# Fitting a nanobody to a DUF2853 family protein from Flavobacteriaceae

This site asks a binder to handle grease and opposing charges within a small area. The target, a DUF2853 family protein from Flavobacteriaceae, offers hydrophobic side chains on its helices (Met34, Phe61, Tyr98, Phe111), basic ones (Arg56, Lys65, Arg94), and a loop carrying Asn40 and the acidic Asp42. Polar groups that the binder covers give up their water and generally need new partners.

Target sequence: MSKLDEKVGQYIEDVTKIVDKPDIDLLRKIAESMGPSIYNSDANTVASSDEEELKRVRKNFLVGKLGMEDSDKLNIAINAVIEKYGKSNRNKHRVVVYYLLTKYFNKEQVFK

Starting nanobody: EVQLVESGGGLVQAGGSLRLSCVASGIEAEDHKLAWYRQPPGNERDWVATILGSKLKYADSVKGRFTVSRDNAKNTLYLQMNSLEPEDTATYYCWDVDMQIWGQGTLVTVSS

Structure prediction before any mutation:
């Protein structure tokens, strides 16, 4: 079992708690795009209590990567994703956060 | 189009120094979480260093020998590598954590 398969398994577990039918192929594609950084704690989580990190998620991922128009509506989506992910989960996987946001805005084509 | 383009790799003797560059286009490098990774021949890509604003982090294997810096006017990230050893031989990659974009890599060969 590869290190990637172990991580994707963790991501599937988290996503299955949130949605009925996880898009496993998309989840794996997002994990693959992050490459070895998914094994590095400096880059593999999103600290939802860190306002500056959430601003970078909005500005650099949603606007920059997904091509969204920058507006306060993006914060609504980020907050919704954080709420759905996290009962007391302090270590939200970046792959899962990005997956949920990508699905929220129907931007799956960015990862094809 | 967002791109990261590494350069500055080459052949250097053990104990020597080399400075790598990563030129960013399509983003403002000072606003992004950026990192250096390296892939030794036949091995996985390993984390080297991260820069976010003025915050710097280094892998234990390179602390004290490698320094990351950024020139905002040139939109360029640098990796100054000193006291090089043969085990530092690798392809070095620039990575945008926020956008999930890799550069093409630049090869560093350290001869004994």
């Amino acid at each position: 079992m590869s290190k990637l398969d172990e991580k994707v398994g963790q991501y599937i577990e988290d996503v299955t708690k949130i949605v009925d039918k996880p898009d496993i192929d998309l989840l794996r594609k997002i994990a693959e795009s992050m490459g070895p950084s998914i094994y590095n704690s400096d880059a593999n989580t999103v600290a939802s209590s860190d306002e500056e990190e959430l601003k970078r998620v909005r500005k650099n991922f949603l606007v920059g990567k997904l091509g969204m128009e920058d507006s306060d509506k993006l914060n609504i989506a980020i907050n919704a994703v954080i709420e759905k992910y996290g009962k007391s989960n302090r270590n939200k996987h970046r792959v899962v956060v990005y997956y949920l946001l990508t699905k929220y805005f129907n931007k799956e084509q960015v990862f094809k | 189009e967002v791109q990261l383009v590494e350069s500055g790799g080459g052949l250097v003797q053990a104990g020597g120094s080399l400075r790598l560059s990563c030129v960013a286009s399509g983003i403002e490098a000072e606003d992004h979480k950026l990192a250096w990774y390296r892939q030794p021949p036949g091995n996985e890509r390993d984390w080297v260093a991260t820069i976010l604003g003025s915050k710097l982090k280094y892998a234990d294997s390179v602390k004290g020998r490698f320094t990351v810096s950024r020139d905002n006017a040139k939109n360029t990230l640098y990796l100054q590598m000193n006291s090089l050893e043969p085990e530092d031989t690798a392809t070095y990659y620039c990575w945008d954590v926020d956008m999930q974009i890799w550069g093409q890599g630049t090869l560093v060969t350290v001869s004994s």

Both chains are numbered sequentially, so nanobody positions follow no antibody numbering scheme. All structures and outcomes here are computed rather than measured, with each effect judged by comparing predicted interfaces.

At the start, the binder's CDR1 meets target Asn60 and Asp42, CDR2 meets target Asp42 and Arg56, and CDR3 lies against the helices. Framework residues cover target Pro36, Ser37 and Asn40. Each trial modifies the working design, meaning the best one so far, and is compared with it.

## CDR3 and the target helices

Trial 1 makes V97E in CDR3, and the nanobody is predicted to bind more tightly. Val97 rests against target Ala43 and Arg94. Glutamate keeps those contacts and adds a salt bridge to the arginine, although it also comes near the like charge of target Glu53. Elsewhere, hydrogen bonds from the binder's Thr50 and the backbone of its Asp98 disappear. A more polar neighbour may suit Arg94, but the contacts do not prove that charge is responsible. V97E enters the working design.

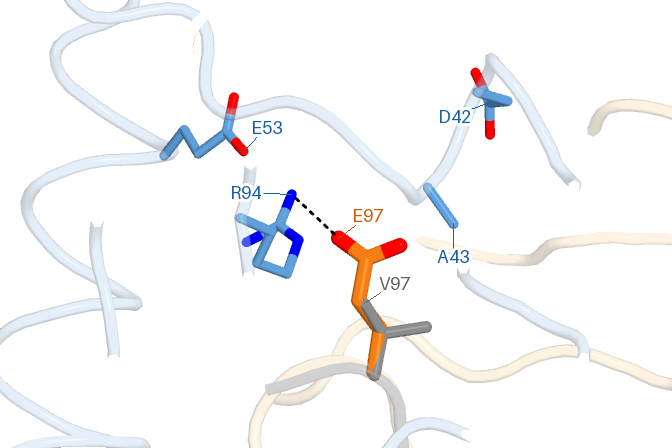
V97E with target Asp42, Ala43, Glu53 and Arg94, showing the old side chain in gray, the new one in orange and target residues in blue. These views use one predicted model apiece and draw its polar contacts as dashes; a bond that most other predictions lack is treated as absent in the text.

Trial 2, Q100I in the same loop, gives a large predicted gain. Gln100 hydrogen-bonds to target Ser33 and lies against target Met34 and Tyr98. Isoleucine gives up that bond but touches all of those residues, reaches target Phe61 and Phe111, and bonds through its backbone to target Lys65. The binder's Trp102 also gains contact with target Met34 and a hydrogen bond to the backbone of target Ser33. A branched hydrocarbon probably suits this largely nonpolar pocket better than an amide, which is costly to strip of water. Q100I is carried forward.

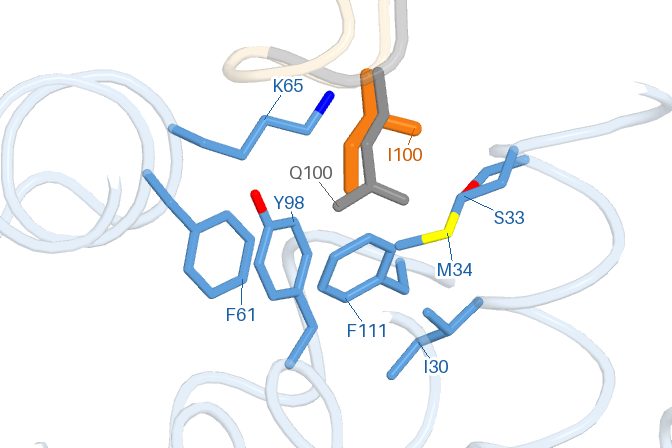
Q100I among target Ser33, Met34, Phe61, Lys65, Tyr98 and Phe111.

## Where the loops meet target Asp42 and Arg56

With K33R in CDR1, trial 3 is predicted to bind much more weakly. Lys33 forms a salt bridge with target Asp42 and a hydrogen bond to its backbone, while sitting near target Arg56. Arginine keeps this arrangement but also brings its charge close to target Arg94, and the binder's Asp98 loses its salt bridge and packing with target Arg56. The broader guanidinium group seems to fit poorly in an already positive neighbourhood, so Lys33 stays.

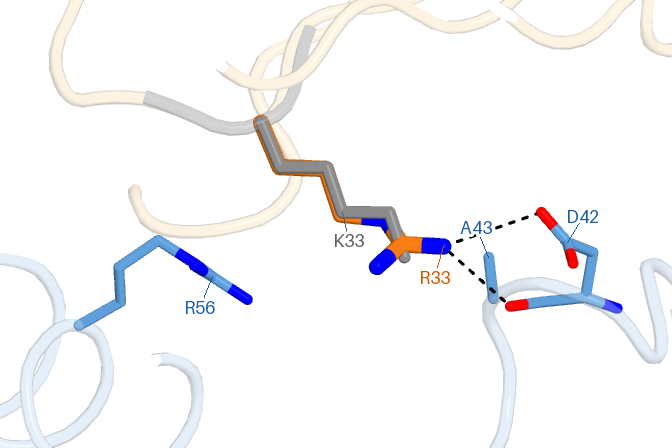
K33R beside target Asp42, Ala43 and Arg56.

Trial 4 combines K33L in CDR1 with D98A and I100F in CDR3, for a large predicted loss. No reliable binding arrangement emerges, so only the old contacts can guide us. Leucine cannot replace the salt bridge from Lys33 to target Asp42, alanine cannot reproduce the polar bonds from Asp98 to target Arg56 and Asn60, and phenylalanine may crowd the pocket around Ile100. Any of these could contribute, and none is kept.

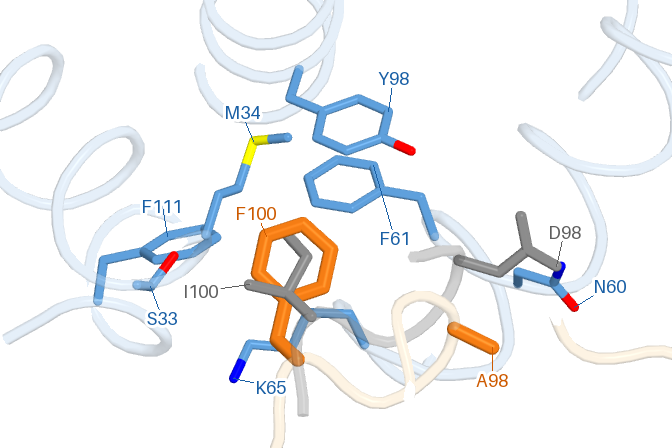
I100F and D98A with target Ser33, Met34, Asn60, Phe61, Lys65, Tyr98 and Phe111.

In trial 5, L56I and K57D in CDR2 accompany E97D in CDR3, and the modelled interaction gets weaker. Binder position 56 has no consistent target contact with either side chain. Lys57 pairs with target Asp42, and the aspartate replacing it loses that salt bridge. Asp97 still pairs with target Arg94 and adds a backbone hydrogen bond, but lacks glutamate's packing against that arginine and target Ala43. Either the charge reversal or the shorter acid could matter. The set is dropped.

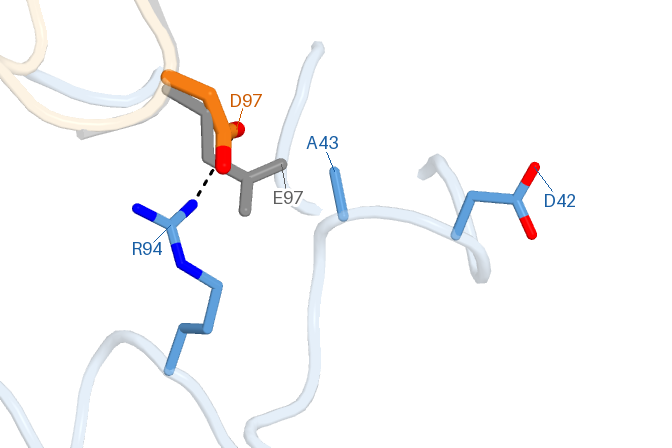
E97D near target Asp42, Ala43 and Arg94.

L52R, in CDR2, makes trial 6 a far poorer predicted binder. Leu52 lies against target Arg56, offering an uncharged surface to that long side chain. Arginine keeps the contact and gains a salt bridge with target Asp50, but places a positive charge next to target Arg56. The repulsion plausibly outweighs the new ion pair, which is a reason to check everything around a proposed salt bridge. Leu52 remains.

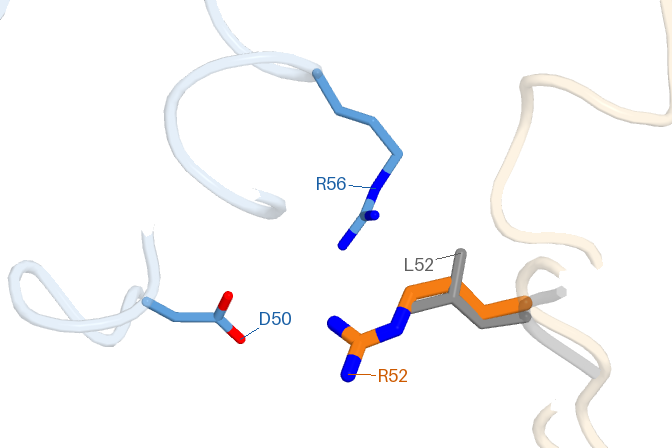
L52R with target Asp50 and Arg56.

## CDR1 and neighbouring positions

Trial 7 introduces D31L in CDR1, and predicted binding stays about the same. Asp31 has a salt bridge to target Lys59 and a backbone hydrogen bond to target Asn60. Leucine loses the bridge and keeps the backbone bond. The ion pair apparently adds little, perhaps because water competes well for both charges. The working design keeps Asp31.

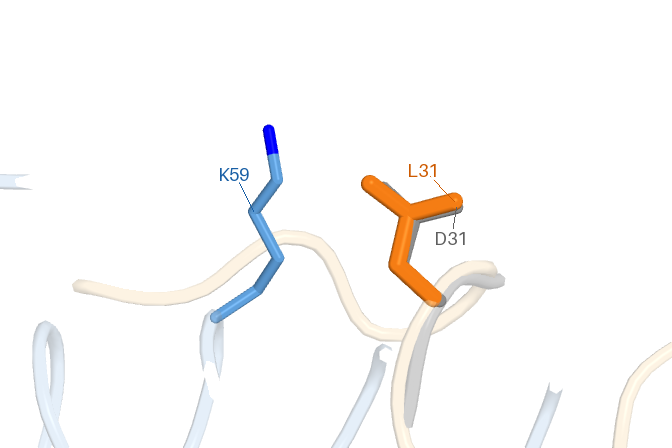
D31L next to target Lys59.

E28T, also in CDR1, leaves the modelled interaction essentially unchanged in trial 8. Neither glutamate nor threonine makes a lasting contact with the target, so removing this charge has little to disturb. The mutation is not adopted.

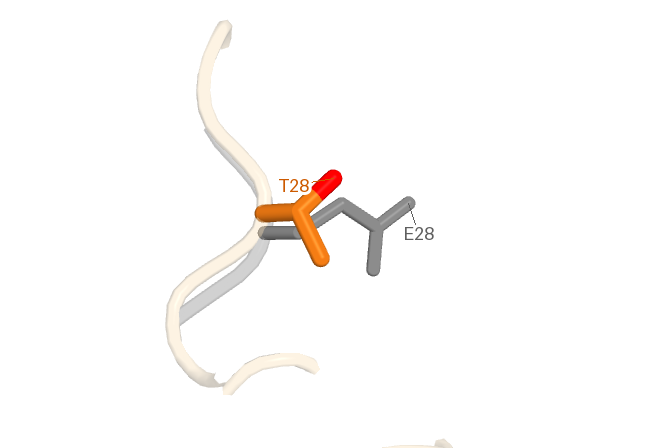
E28T, with no target residue close enough to be drawn.

Trial 9 tests E97Q in CDR3 and is predicted to bind about as well as the working design. Glutamine still leans on target Arg94, but loses the salt bridge and the contact with target Ala43. It also removes the like-charge pairing with target Glu53. Attraction and repulsion may roughly cancel for glutamate here, so the salt bridge alone is an unconvincing explanation for trial 1. Glu97 is retained.

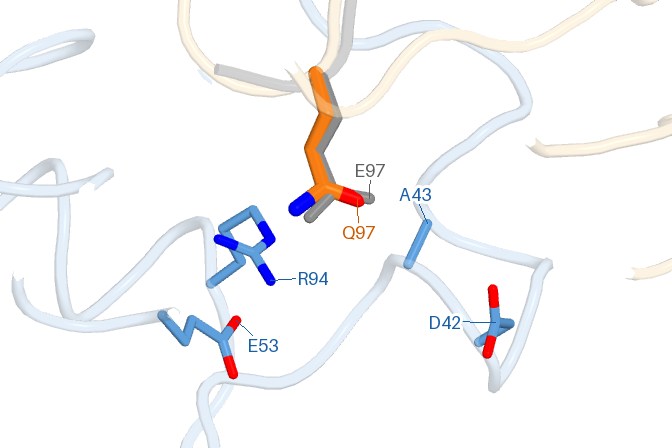
E97Q with target Asp42, Ala43, Glu53 and Arg94.

Trial 10 brings together D31S and K33Q in CDR1 and T50Y in CDR2, and is predicted to bind far worse. Ser31 keeps the backbone bond to target Asn60 but not the bridge to target Lys59. Gln33 loses lysine's bonds to target Asp42 and only grazes target Ala43, Arg56 and Arg94. Tyr50 merely brushes target Asp42, where threonine makes a hydrogen bond, and the binder's Asp98 loses its bridge to target Arg56. Since position 31 tolerates losing its charge, the damage around target Asp42 is the likelier cause, though it cannot be divided between K33Q and T50Y. All three are discarded.

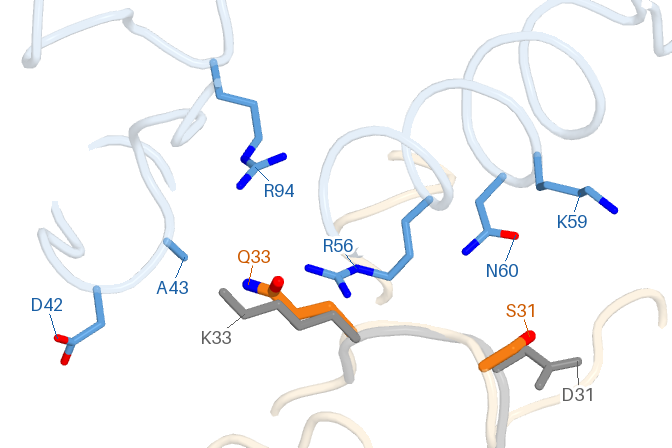
D31S and K33Q with target Asp42, Ala43, Arg56, Lys59, Asn60 and Arg94.

## CDR3 near target Lys65

For I101T in CDR3, trial 11 returns a predicted loss. Both isoleucine and threonine make only glancing contact with target Lys65, so the contacts do not explain the result. Ile101 might help support the shape of the loop, and it stays.

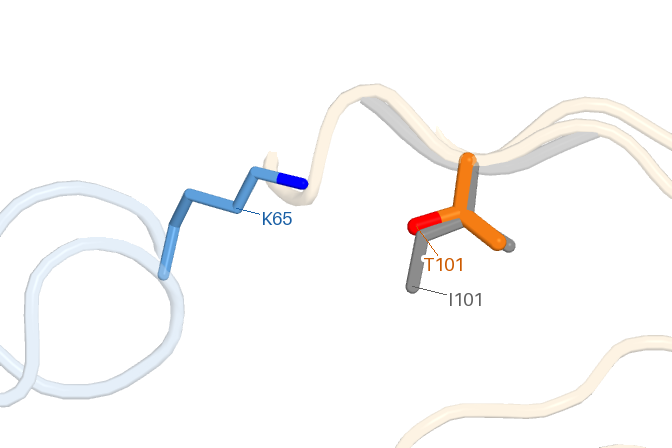
I101T beside target Lys65.

Trial 12 joins L52Q in CDR2 to M99N and I100M in CDR3, and the modelled interaction gets much weaker. The complex has no dependable predicted pose. In the working design, Leu52 covers target Arg56, Met99 lies along target Gly64 and Lys65, and Ile100 occupies the hydrophobic pocket. Replacing nonpolar side chains with amides, and a branched one with flexible methionine, may loosen this packing. The individual effects are unknown, and the working design is unchanged.

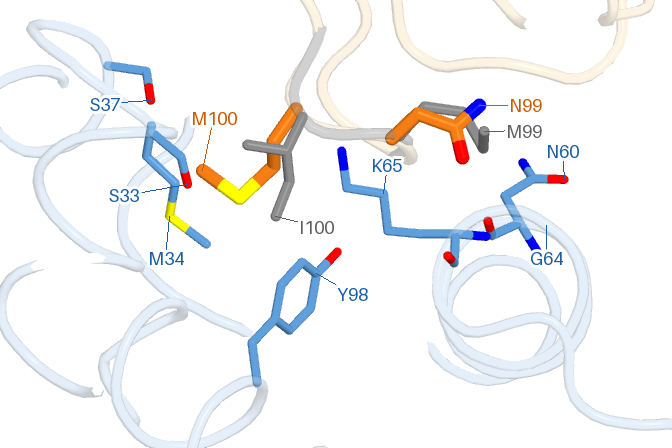
I100M and M99N, with the variant laid onto the earlier design's pose, near target Ser33, Met34, Ser37, Asn60, Gly64, Lys65 and Tyr98.

## Across the three loops

Trial 13 makes D31L in CDR1, S54K in CDR2 and E97V in CDR3, producing a better predicted binder. Leu31 keeps the backbone bond to target Asn60, and position 54 makes no regular contact before or after. Val97 retains the packing on target Ala43 and Arg94, shedding both the salt bridge and the repulsion from target Glu53.

The surrounding contacts shift too. The binder's Trp47 and Thr50 now press against target Asp42, while its Lys57 loses the bridge to that residue. Binder Asp98 gains contact with target Phe61 and pairs with target Arg94 in place of Arg56. D31L alone makes no clear difference, and valine is the residue displaced in trial 1, so the gain may depend on context, including Ile100. No single mutation can take the credit, and all three enter the working design.

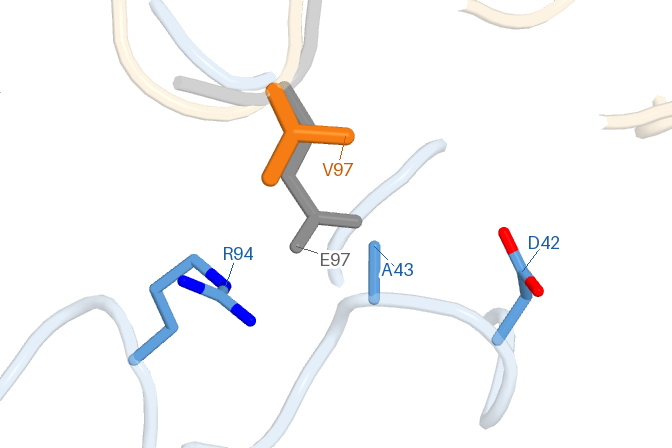
E97V with target Asp42, Ala43 and Arg94.

In trial 14, K33R in CDR1, G53K in CDR2 and V97D in CDR3 together cause a large predicted loss. Arg33 keeps lysine's bond to the backbone of target Asp42 and pairs with target Glu53, but approaches target Arg56 and Arg94. Binder position 53 remains without a stable contact. Asp97 trades valine's packing for a backbone bond to target Tyr98, and the binder's Trp47 and Thr50 lose their hold on target Asp42. K33R is a suspect given trial 3, but the others may contribute. None is kept.

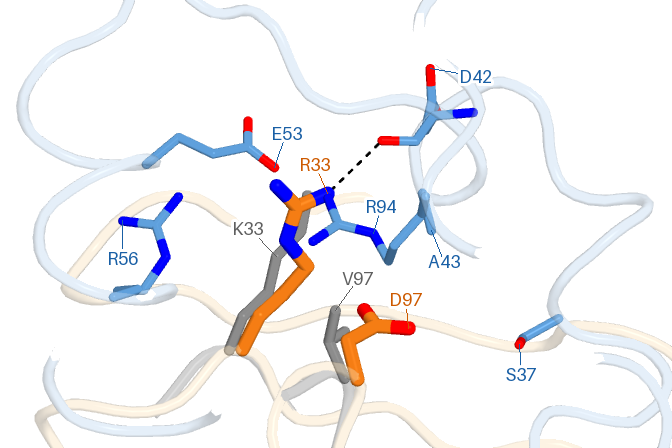
K33R and V97D with target Ser37, Asp42, Ala43, Glu53, Arg56 and Arg94.

Trial 15 changes CDR3 with D98K, I100L and I101R, and is predicted to bind much more weakly. No trustworthy pose is found. Asp98 pairs with target Arg94, hydrogen-bonds to target Tyr98 and touches target Arg56, so lysine would bring a positive charge among arginines. Arg101 would add another near target Lys65, while Leu100 changes the shape presented to the pocket. Repulsion is a plausible cause, though not isolated, and the set is rejected.

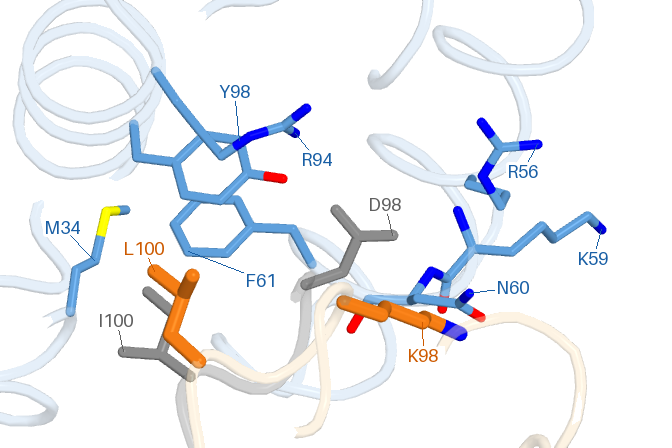
I100L and D98K, with the variant laid onto the earlier design's pose, near target Met34, Arg56, Lys59, Asn60, Phe61, Arg94 and Tyr98.

## CDR1 near target Asn60 and Asp42

L31R makes no appreciable difference to predicted binding in trial 16. Arginine, like leucine, bonds to target Asn60 through its backbone, and the binder's Lys57 regains its bridge to target Asp42 without evident benefit. Acidic, nonpolar and basic residues have now behaved alike at position 31, suggesting that its main chain does the work. Leu31 stays.

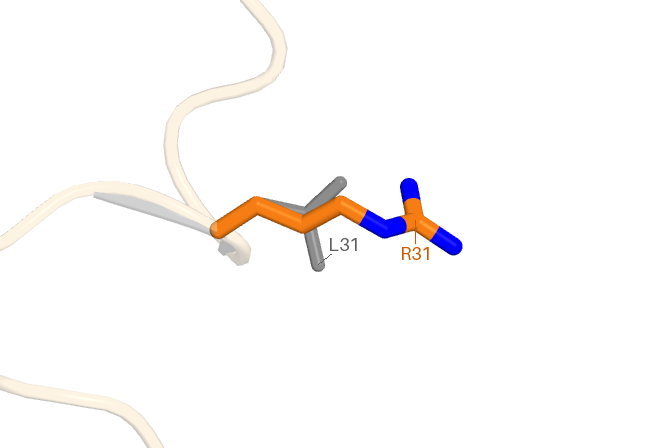
L31R, with no target residue near enough to be drawn.

Trial 17, combining L31W in CDR1, T50N in CDR2 and I100L in CDR3, is a much poorer predicted binder. Its placement on the target is too uncertain to read new contacts. Position 31 has been tolerant, though tryptophan is bulky. Asparagine may not reproduce the hydrogen bond and packing of Thr50 on target Asp42, and leucine branches differently from Ile100, which could matter in the pocket. These causes cannot be separated, and the working design stands.

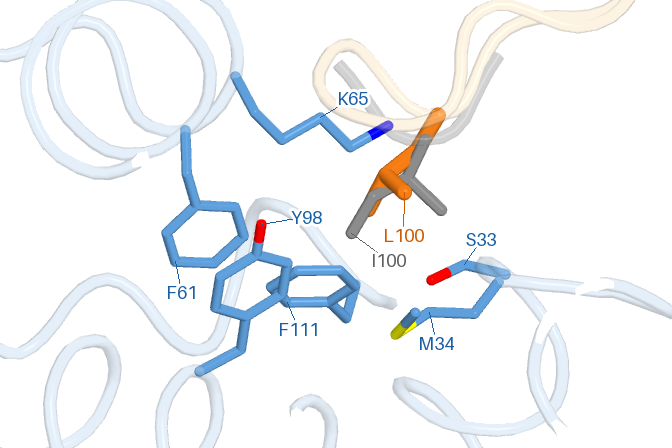
I100L among target Ser33, Met34, Phe61, Lys65, Tyr98 and Phe111.

Trial 18 applies K33R alone to the current working design, and the result is again a large predicted loss. Arginine preserves the bond to the backbone of target Asp42 and gains a bridge to target Glu53, yet once more comes close to target Arg94. The binder's Val97 loses contact with target Ala43, and its Trp102 with target Ser33 and Met34. Arginine's bulk and charge placement seem to unsettle the wider interface, which could also account for trial 14. Lys33 is kept.

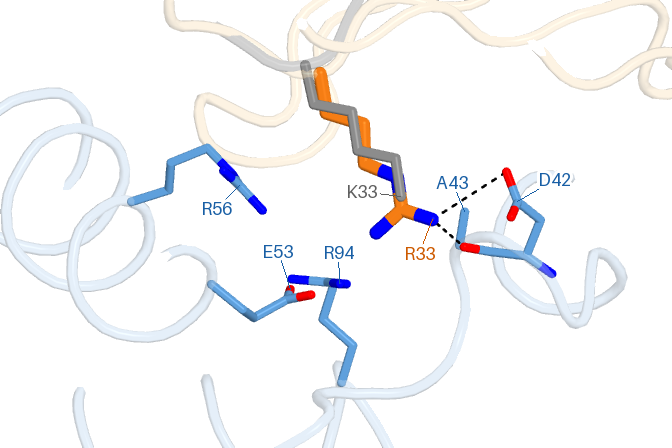
K33R with target Asp42, Ala43, Glu53, Arg56 and Arg94.

With H32D in CDR1, trial 19 is predicted to bind far worse. His32 both hydrogen-bonds to target Asn60 and rests against it, whereas the aspartate variant yields no credible pose. A short, charged carboxylate probably cannot replace the ring's combination of surface and hydrogen bonding, although a change in loop shape is also possible. His32 remains.

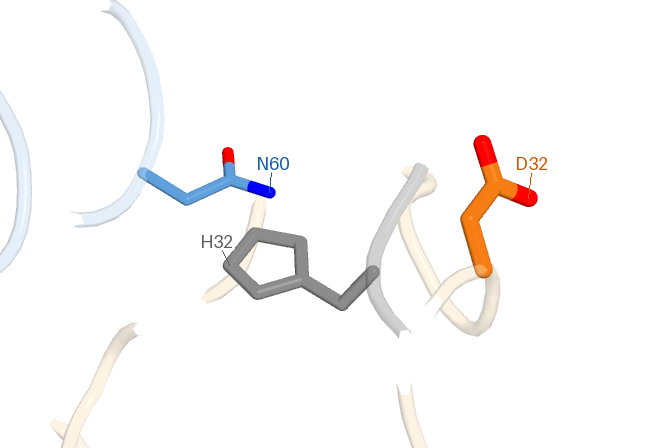
H32D, with the variant laid onto the earlier design's pose, beside target Asn60.

## What this target wants from a binder

The best design comes from trial 13. It differs from the start by D31L, S54K and Q100I, with position 97 back at valine. It is predicted to bind far more tightly than the starting nanobody, and its interface is modelled with confidence.

Final nanobody: EVQLVESGGGLVQAGGSLRLSCVASGIEAELHKLAWYRQPPGNERDWVATILGKKLKYADSVKGRFTVSRDNAKNTLYLQMNSLEPEDTATYYCWDVDMIIWGQGTLVTVSS

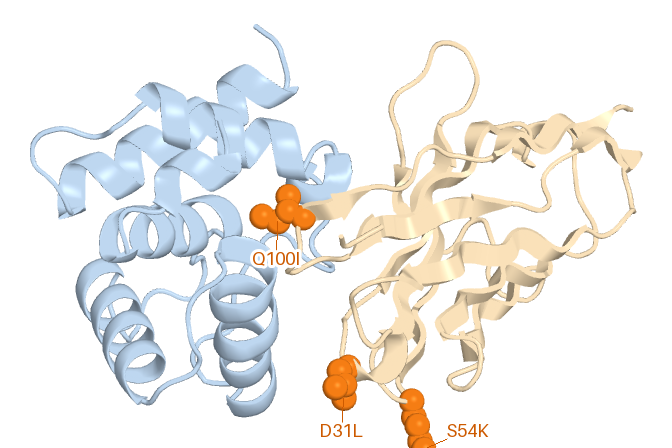
The whole final complex, with the target in pale blue, the binder in pale orange and side chains that differ from the start as orange spheres.

The predictions most clearly favor a branched hydrophobic residue, isoleucine, at binder position 100, against target Met34, Phe61, Tyr98 and Phe111. They also favor keeping His32 against target Asn60, Lys33 at target Asp42, uncharged Leu52 over target Arg56, and Ile101 despite its minimal contact.

The binder's acidic Asp98 among the target's arginines, small hydroxyl-bearing Thr50 at target Asp42 and nonpolar Met99 along target Gly64 and Lys65 also look worth preserving, although they are only changed in combinations. Framework residues Tyr37, Arg45, Trp47 and Trp102, along with Trp95 in CDR3, complete the modelled interface but go untested. Binder positions 28 and 31 look permissive, and position 97 accommodates valine, glutamate or glutamine, depending on context.

The predictions argue against arginine at binder positions 33 and 52 and aspartate at 32. More generally, they favor good nonpolar packing and preserved hydrogen bonds over an extra salt bridge that brings positive charge close to target Arg56 or Arg94.